# A nanobody against an IstB-like ATP-binding protein

The target is a bacterial IstB-like ATP-binding domain-containing protein, possibly just one domain of it. Its site comprises a long helical stretch, the following loop and nearby helices.

Target sequence: MKFELKKDLIKHELGDFARLIESQEGDLKLSELSFDEHLEYLLEALVSERENRLINRLIKGANFKYPMASIESLDFDARQIKKNTLLNLATMGFVKNATNLIITGPTGAGKTYLSCALGIEACKQTYRVCYIRMPDLMRNFENHRDDLRELTKYRKK

Starting nanobody: QVQLQESGGGLVQAGGSLRLSCAASGNIYAILSMGWYRQAPGKEREFVAGILDDLTNYADSVKGRFTISRDNAKNTVYLQMNSLKPEDTAVYYCAALTGRNLRLYWGQGTQVTVSS

Predicted complex (target, then binder):
Amino acid sequence: MKFELKKDLIKHELGDFARLIESQEGDLKLSELSFDEHLEYLLEALVSERENRLINRLIKGANFKYPMASIESLDFDARQIKKNTLLNLATMGFVKNATNLIITGPTGAGKTYLSCALGIEACKQTYRVCYIRMPDLMRNFENHRDDLRELTKYRKK
Amino acid sequence: QVQLQESGGGLVQAGGSLRLSCAASGNIYAILSMGWYRQAPGKEREFVAGILDDLTNYADSVKGRFTISRDNAKNTVYLQMNSLKPEDTAVYYCAALTGRNLRLYWGQGTQVTVSS
């Protein structure tokens, strides 16, 4: 890549695009593409990386116990009705309608993992999420009893 | 459009070590996170370890014994498994989660067998 082109890309907040262009140099699979096909590939990569940076920031900021949790990793074999319910929840309709969700069941670690998986799904849809265990929330409430903005943060999503 | 290739599985004595590798190809720029799951016979597939950027996470059963790491230049994730126990015997699957399409991609799996 020409030095002046790279300099201009960086100046206009396209330094990540410049890096993507340079990283594909010498890739024989990409050299067979038309200009339009190659540009489409580069733009798709750029958009994907920018979206992932946002999602990464949201996940890290949420402080999940299981930050790699995924609805898709759950075994649904004997729980088909539960799977359809989870897929409906993954649309985040309950967030849009300001509806509380209560998860009950005999398995402790399973409920926590599911809560993290739903929270991560919300992050993927660009919601700002806060994961708080009830004991930690109660301690923060006691320590910040006159600061309602901090308490509101813990209940934002 | 993400392909995952695991390697490094095998037979090892209890207390021994193995290093699993998972090379990603295809639309690698879409990958949000990568990790390892395992499935023992008659059991559900379970999370082992994951890596998202510089954030790592482990199942309680492997914490302190297993280490996940990433080589970005090779688009490869490693699982260093130390102090292996017979209970670690399973098929280990590499997984990649994309952010854009909410897709989870799986490798073919590699057998790890820990003999007592």

Numbering runs sequentially along each chain, not by an antibody scheme, and mutations always refer to the binder. All structures and binding effects here are computed estimates, not measurements.

Initially, CDR1 lay against target Asn52, CDR2 reached target Lys60 and Met68, and CDR3 met target Glu72, Glu121 and Lys124. Each mutant was built on, and compared with, the best design so far, which only an improvement replaced.

## CDR1, CDR2 and their surroundings

Applied to the starting binder, Asp54→Ile was predicted to be neutral for binding. The CDR2 aspartate had formed a salt bridge with target Lys60, whereas isoleucine found no steady partner. Binder Asp53 also paired with that lysine, perhaps making one bridge dispensable.

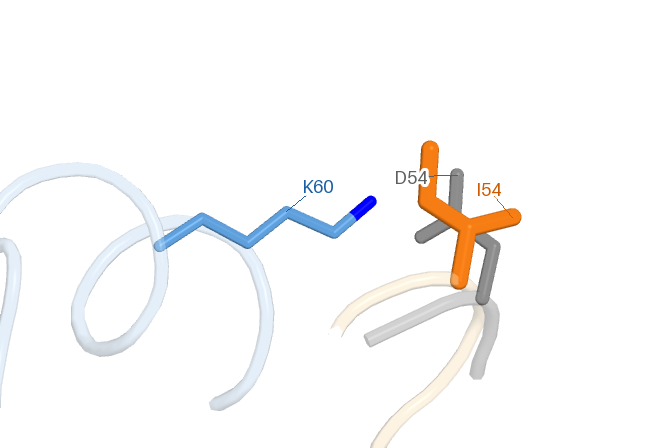
Asp54→Ile beside target Lys60, with the old side chain gray, the new one orange and target residues blue. The close-ups each come from a single predicted structure, whose polar contacts are dashed; some don't hold up in repeat predictions, and the text doesn't count them.

Modeling suggested that, upon Ala30→Thr/Asn57→Ser, the binder gained affinity, and both mutations were kept. Position 30 retained its backbone hydrogen bond to target Asn52. The smaller Ser57 still bonded to the target Lys65 backbone but packed on Tyr66 instead of Pro67. Framework Tyr37 and Phe47 gained contacts with target Tyr113. Neither mutation could be credited alone.

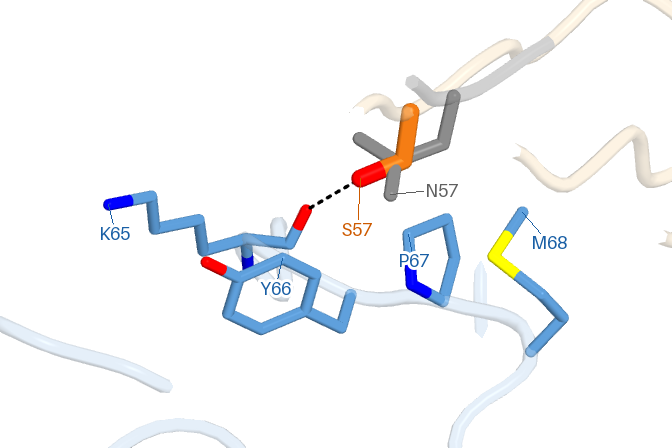
Asn57→Ser with target Lys65, Tyr66, Pro67 and Met68.

Asn27→Phe/Gly50→Val/Asp53→Phe/Leu102→Phe gave a far worse predicted binder. It could not be placed reliably, so its contacts were unknown. Every side chain had grown, including Leu102, previously nestled against target Ile120, Glu121 and Lys124. Crowding was a plausible cause.

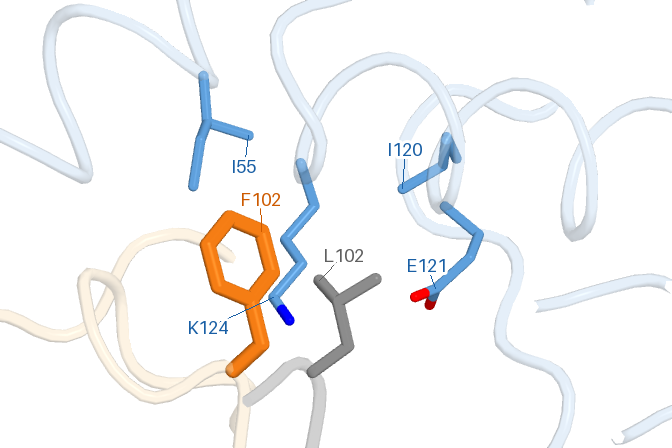
Leu102→Phe, overlaid on the earlier pose, with target Ile55, Ile120, Glu121 and Lys124.

Tyr29→Leu/Leu52→Met was predicted to be detrimental to binding. Methionine added contact with target Met68, but leucine lost the tyrosine's packing on target Ala45 and Glu49. Binder Ile31 also lost its backbone bond to target Asn52, suggesting that the broad ring had helped seat CDR1.

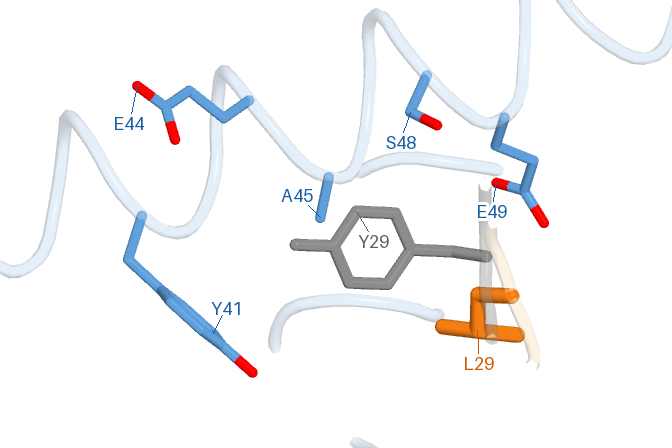
Tyr29→Leu with target Tyr41, Ala45, Ser48 and Glu49.

Upon Tyr29→Asn/Leu32→Phe/Leu55→Gly/Tyr58→Leu, the modeled binder lost much affinity. No dependable pose emerged. The mutant removed the Tyr29 ring, enlarged a side chain resting on target Ile55, and deleted another resting on target Lys60 and Pro67. Any of these might have spoiled the fit.

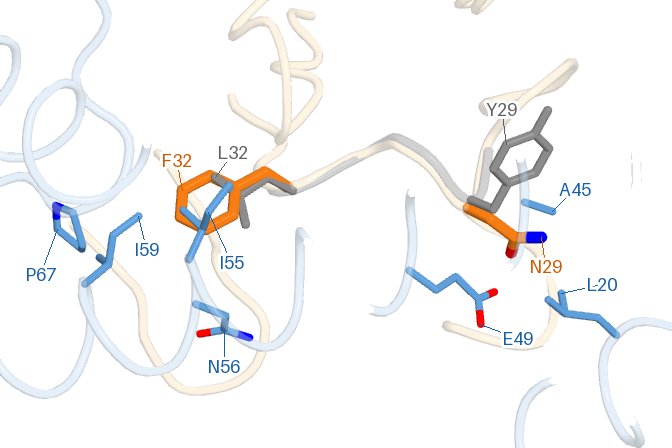
Tyr29→Asn/Leu32→Phe, overlaid on the earlier pose, with target Ala45, Glu49, Ile55 and Ile59.

Asn27→Val/Gly50→Val/Ser57→Tyr/Arg100→Lys made a far worse binder in the prediction. Its placement was again uncertain. Tyrosine may have been too large beside target Tyr66 and Met68, while lysine might not have reproduced Arg100's salt bridge to target Glu51. This was also the second severe loss involving Asn27 and Gly50, though neither was tested alone.

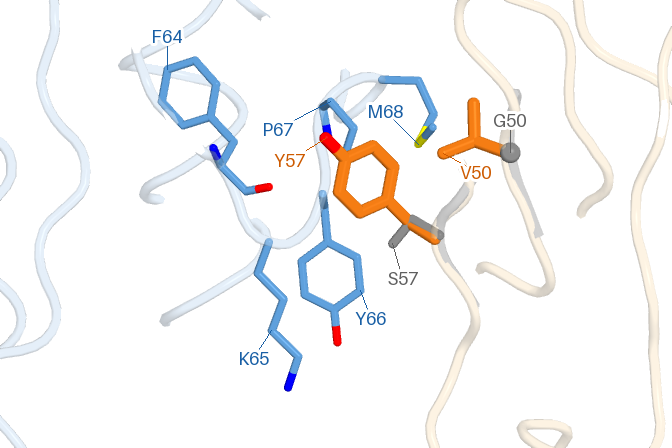
Ser57→Tyr/Gly50→Val, overlaid on the earlier pose, with target Lys65, Tyr66, Pro67 and Met68.

## CDR3 and the charged surface facing it

Applied to this binder, Leu104→Arg was expected to harm binding. Arginine formed a salt bridge with target Glu72, but gave up leucine's backbone bond to that residue and its packing on target Ser73. It also approached the positive target Lys124, so repulsion may have offset the new attraction.

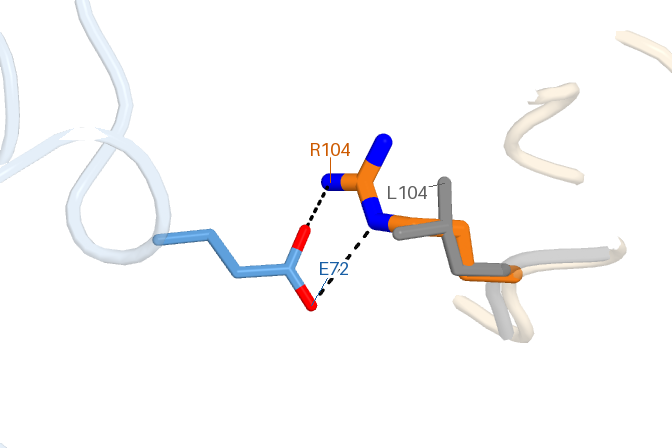
Leu104→Arg beside target Glu72, with the old binder overlaid on the new pose.

Modeling suggested that Arg100→Leu/Leu102→Lys cost affinity. Leu100 could not maintain the salt bridge to target Glu51. Lys102 made one with target Glu121 but no longer packed on target Ile120, and binder Leu104 lost its backbone bond. The new charge pair apparently did not repay these losses.

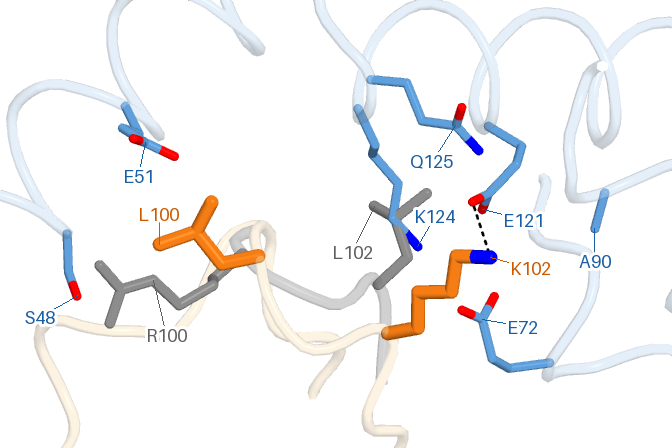
Leu102→Lys/Arg100→Leu with target Ser48, Glu51, Glu121 and Lys124.

Leu97→Ser gave a better predicted binder and was carried forward. Leucine had only grazed target Met68, Ala69 and Ser70, and serine made little contact itself. However, binder Thr98 gained a backbone bond to target Lys124, and binder Leu32 packed on that lysine, although the framework released target Tyr66 and Tyr113. Removing bulk probably let the loops settle differently.

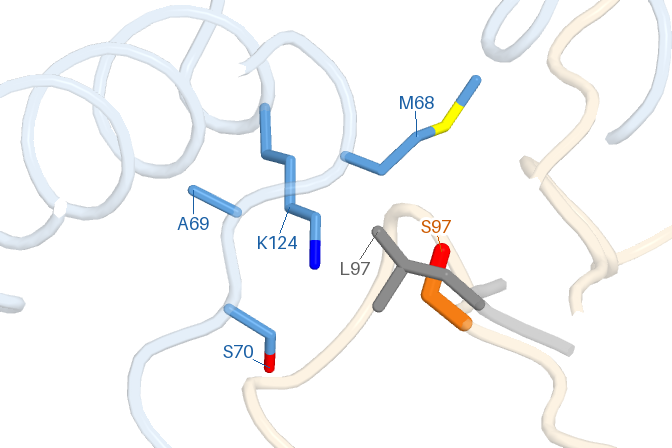
Leu97→Ser with target Met68, Ala69, Ser70 and Lys124.

Gly99→Tyr/Leu102→Met was predicted to be neutral. Tyrosine hydrogen-bonded to target Ser48 and packed on Glu51, Asn52 and Ile55, where glycine had made little contact. Methionine extended to target Leu87. Binder Arg100 lost its bridge to Glu51, perhaps canceling these gains.

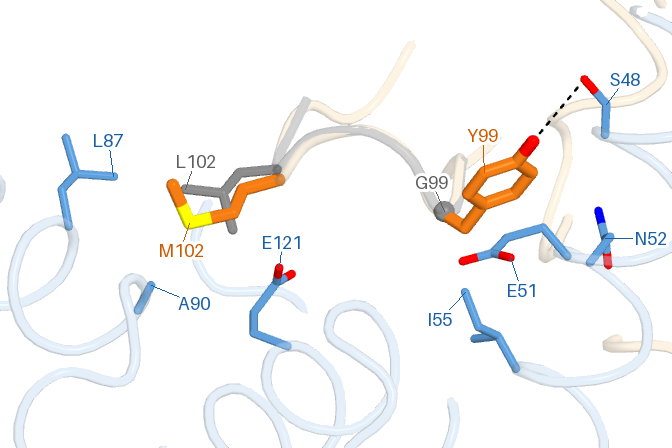
Leu102→Met/Gly99→Tyr with target Ser48, Glu51, Asn52, Ile55, Leu87 and Glu121.

Upon Ile31→Leu/Gly99→Glu, the binder lost modeled affinity. Position 31 kept its backbone bond to target Asn52, but Glu99 placed a negative charge near target Glu51. Repulsion was the likelier explanation, since uncharged tyrosine had been accommodated there.

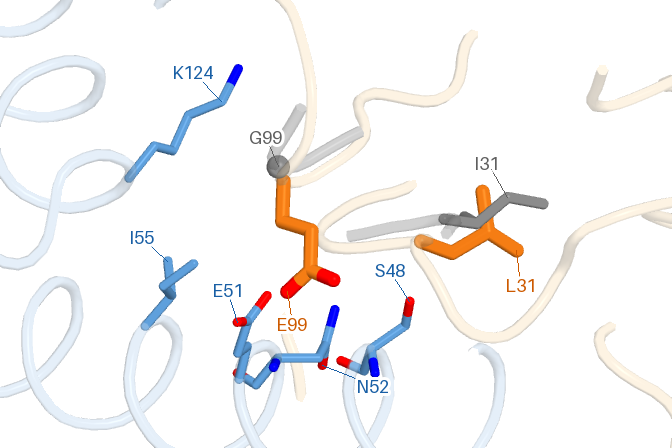
Gly99→Glu/Ile31→Leu with target Ser48, Glu51, Asn52, Ile55 and Lys124.

Ser33→Ala/Ile51→Ser/Asp53→Glu/Gly99→Ile brought no predicted change in binding. Positions 33 and 51 remained peripheral, while Glu53 preserved the bridge to target Lys60 and reached target Asn56. Ile99 covered the same helical patch as tyrosine had, again suggesting room for uncharged bulk without evident reward.

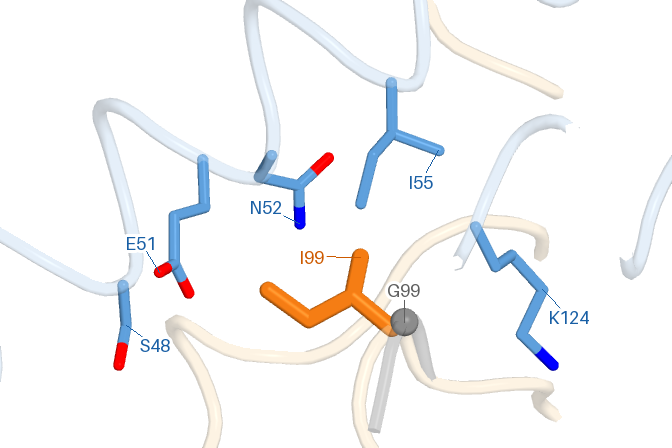
Gly99→Ile with target Ser48, Glu51, Asn52, Ile55 and Lys124.

## CDR2 along the target helix

Applied alone, Asp53→Tyr was predicted to be neutral. The salt bridge to target Lys60 disappeared, but the ring lay across target Asn52, Arg53 and Asn56, with a hydrogen bond to the Arg53 backbone. The two arrangements appeared to be worth about the same.

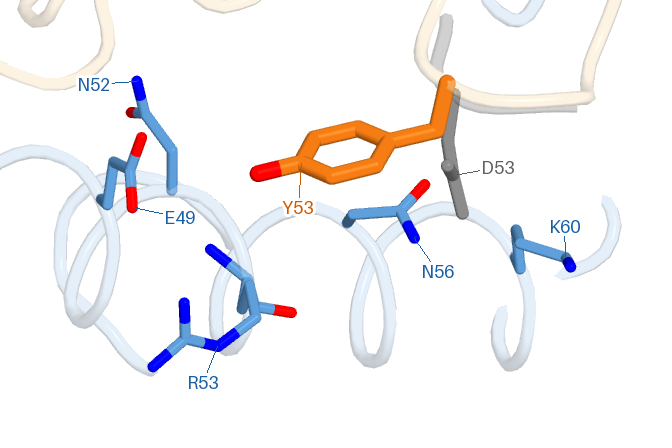
Asp53→Tyr with target Asn52, Arg53, Asn56 and Lys60.

Modeling suggested that, upon Leu52→Met, the binder retained its affinity. Flexible methionine kept leucine's packing on target Asn56, Ile59 and Met68 and also reached Lys60. Although the background now differed, this pointed to Tyr29→Leu as the harmful half of the earlier pair.

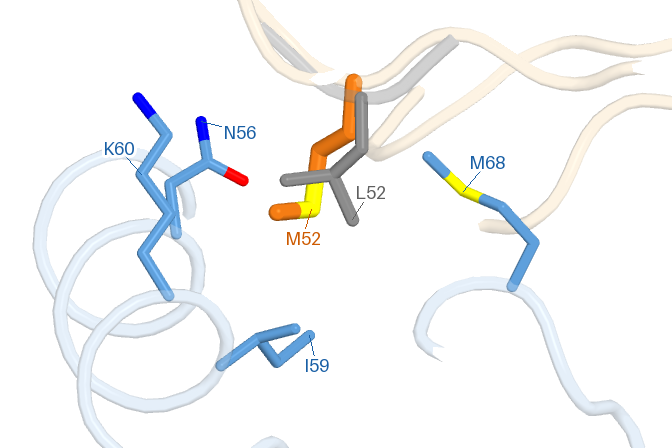
Leu52→Met with target Asn56, Ile59, Lys60 and Met68.

Ser33→Asp/Asp54→Pro/Leu55→Met/Asn101→Asp produced a worse predicted binder. Met55 packed much as leucine had, but positions 53 and 54 both lost their bridges to target Lys60, possibly because proline constrained the loop. Asp101 lost the backbone bond to target Lys124, and Asp33 put a charge against the nonpolar target Met68. Each could have contributed.

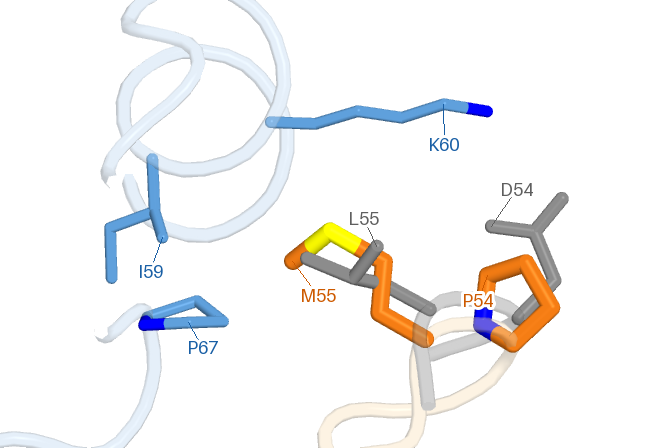
Leu55→Met/Asp54→Pro with target Ile59, Lys60 and Pro67.

Thr30→Ser/Leu52→Met/Asp53→Tyr/Leu55→Met was predicted to be beneficial and was kept. Ser30 took over a backbone bond to target Asn52 from binder Tyr29. Tyr53 lay along the helix, both methionines touched target Met68, and framework Glu44 gained a salt bridge to target Arg79. Since Leu52→Met and Asp53→Tyr had each been neutral, the gain presumably came from the other two mutations or from the combination.

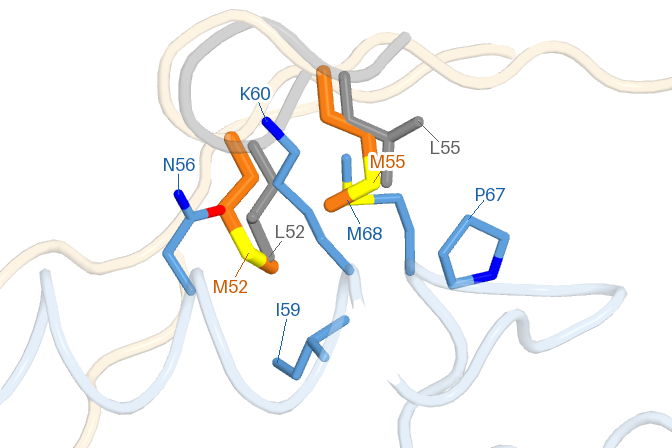
Leu52→Met/Leu55→Met with target Asn56, Ile59, Lys60, Pro67 and Met68.

## The whole interface

That mutant was the best overall, with a confidently modeled interface and far better predicted binding than the start. Relative to the starting sequence, it carried Ala30→Ser/Leu52→Met/Asp53→Tyr/Leu55→Met/Asn57→Ser/Leu97→Ser.

Final nanobody: QVQLQESGGGLVQAGGSLRLSCAASGNIYSILSMGWYRQAPGKEREFVAGIMYDMTSYADSVKGRFTISRDNAKNTVYLQMNSLKPEDTAVYYCAASTGRNLRLYWGQGTQVTVSS

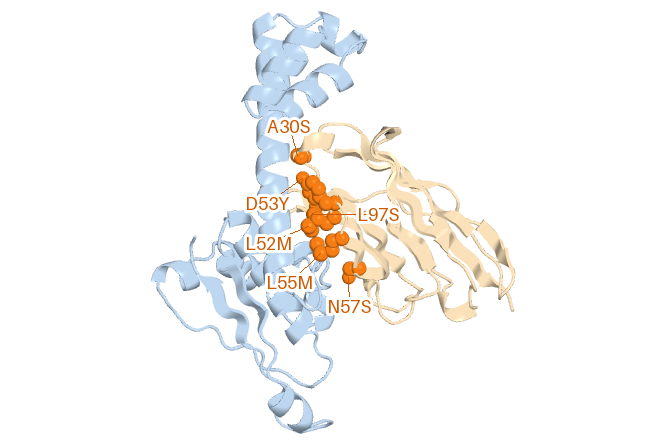
The final complex, with the target pale blue, the binder pale orange and side chains differing from the start as orange spheres.

## What this target wants

In CDR1, the predictions favored an aromatic ring at 29 against target Ala45 and Glu49, backbone hydrogen bonds to target Asn52, and leucine at 32 against target Ile55.

In CDR2, they favored flexible hydrophobic side chains at 52 and 55 around target Ile59, Pro67 and Met68, together with tyrosine at 53 and a small residue at 57. The best design kept one acid, Asp54, paired with target Lys60.

In CDR3, they favored a small residue at 97, backbone bonds to target Lys124, Arg100 facing target Glu51, and nonpolar side chains at 102 and 104.

The predictions argued against an acid at 99, a positive charge at 104, and losing the ring at 29. More tentatively, they disfavored abandoning both Lys60 bridges or changing Asn27 and Gly50 together. Extra contacts or a new salt bridge did not by themselves ensure better predicted binding.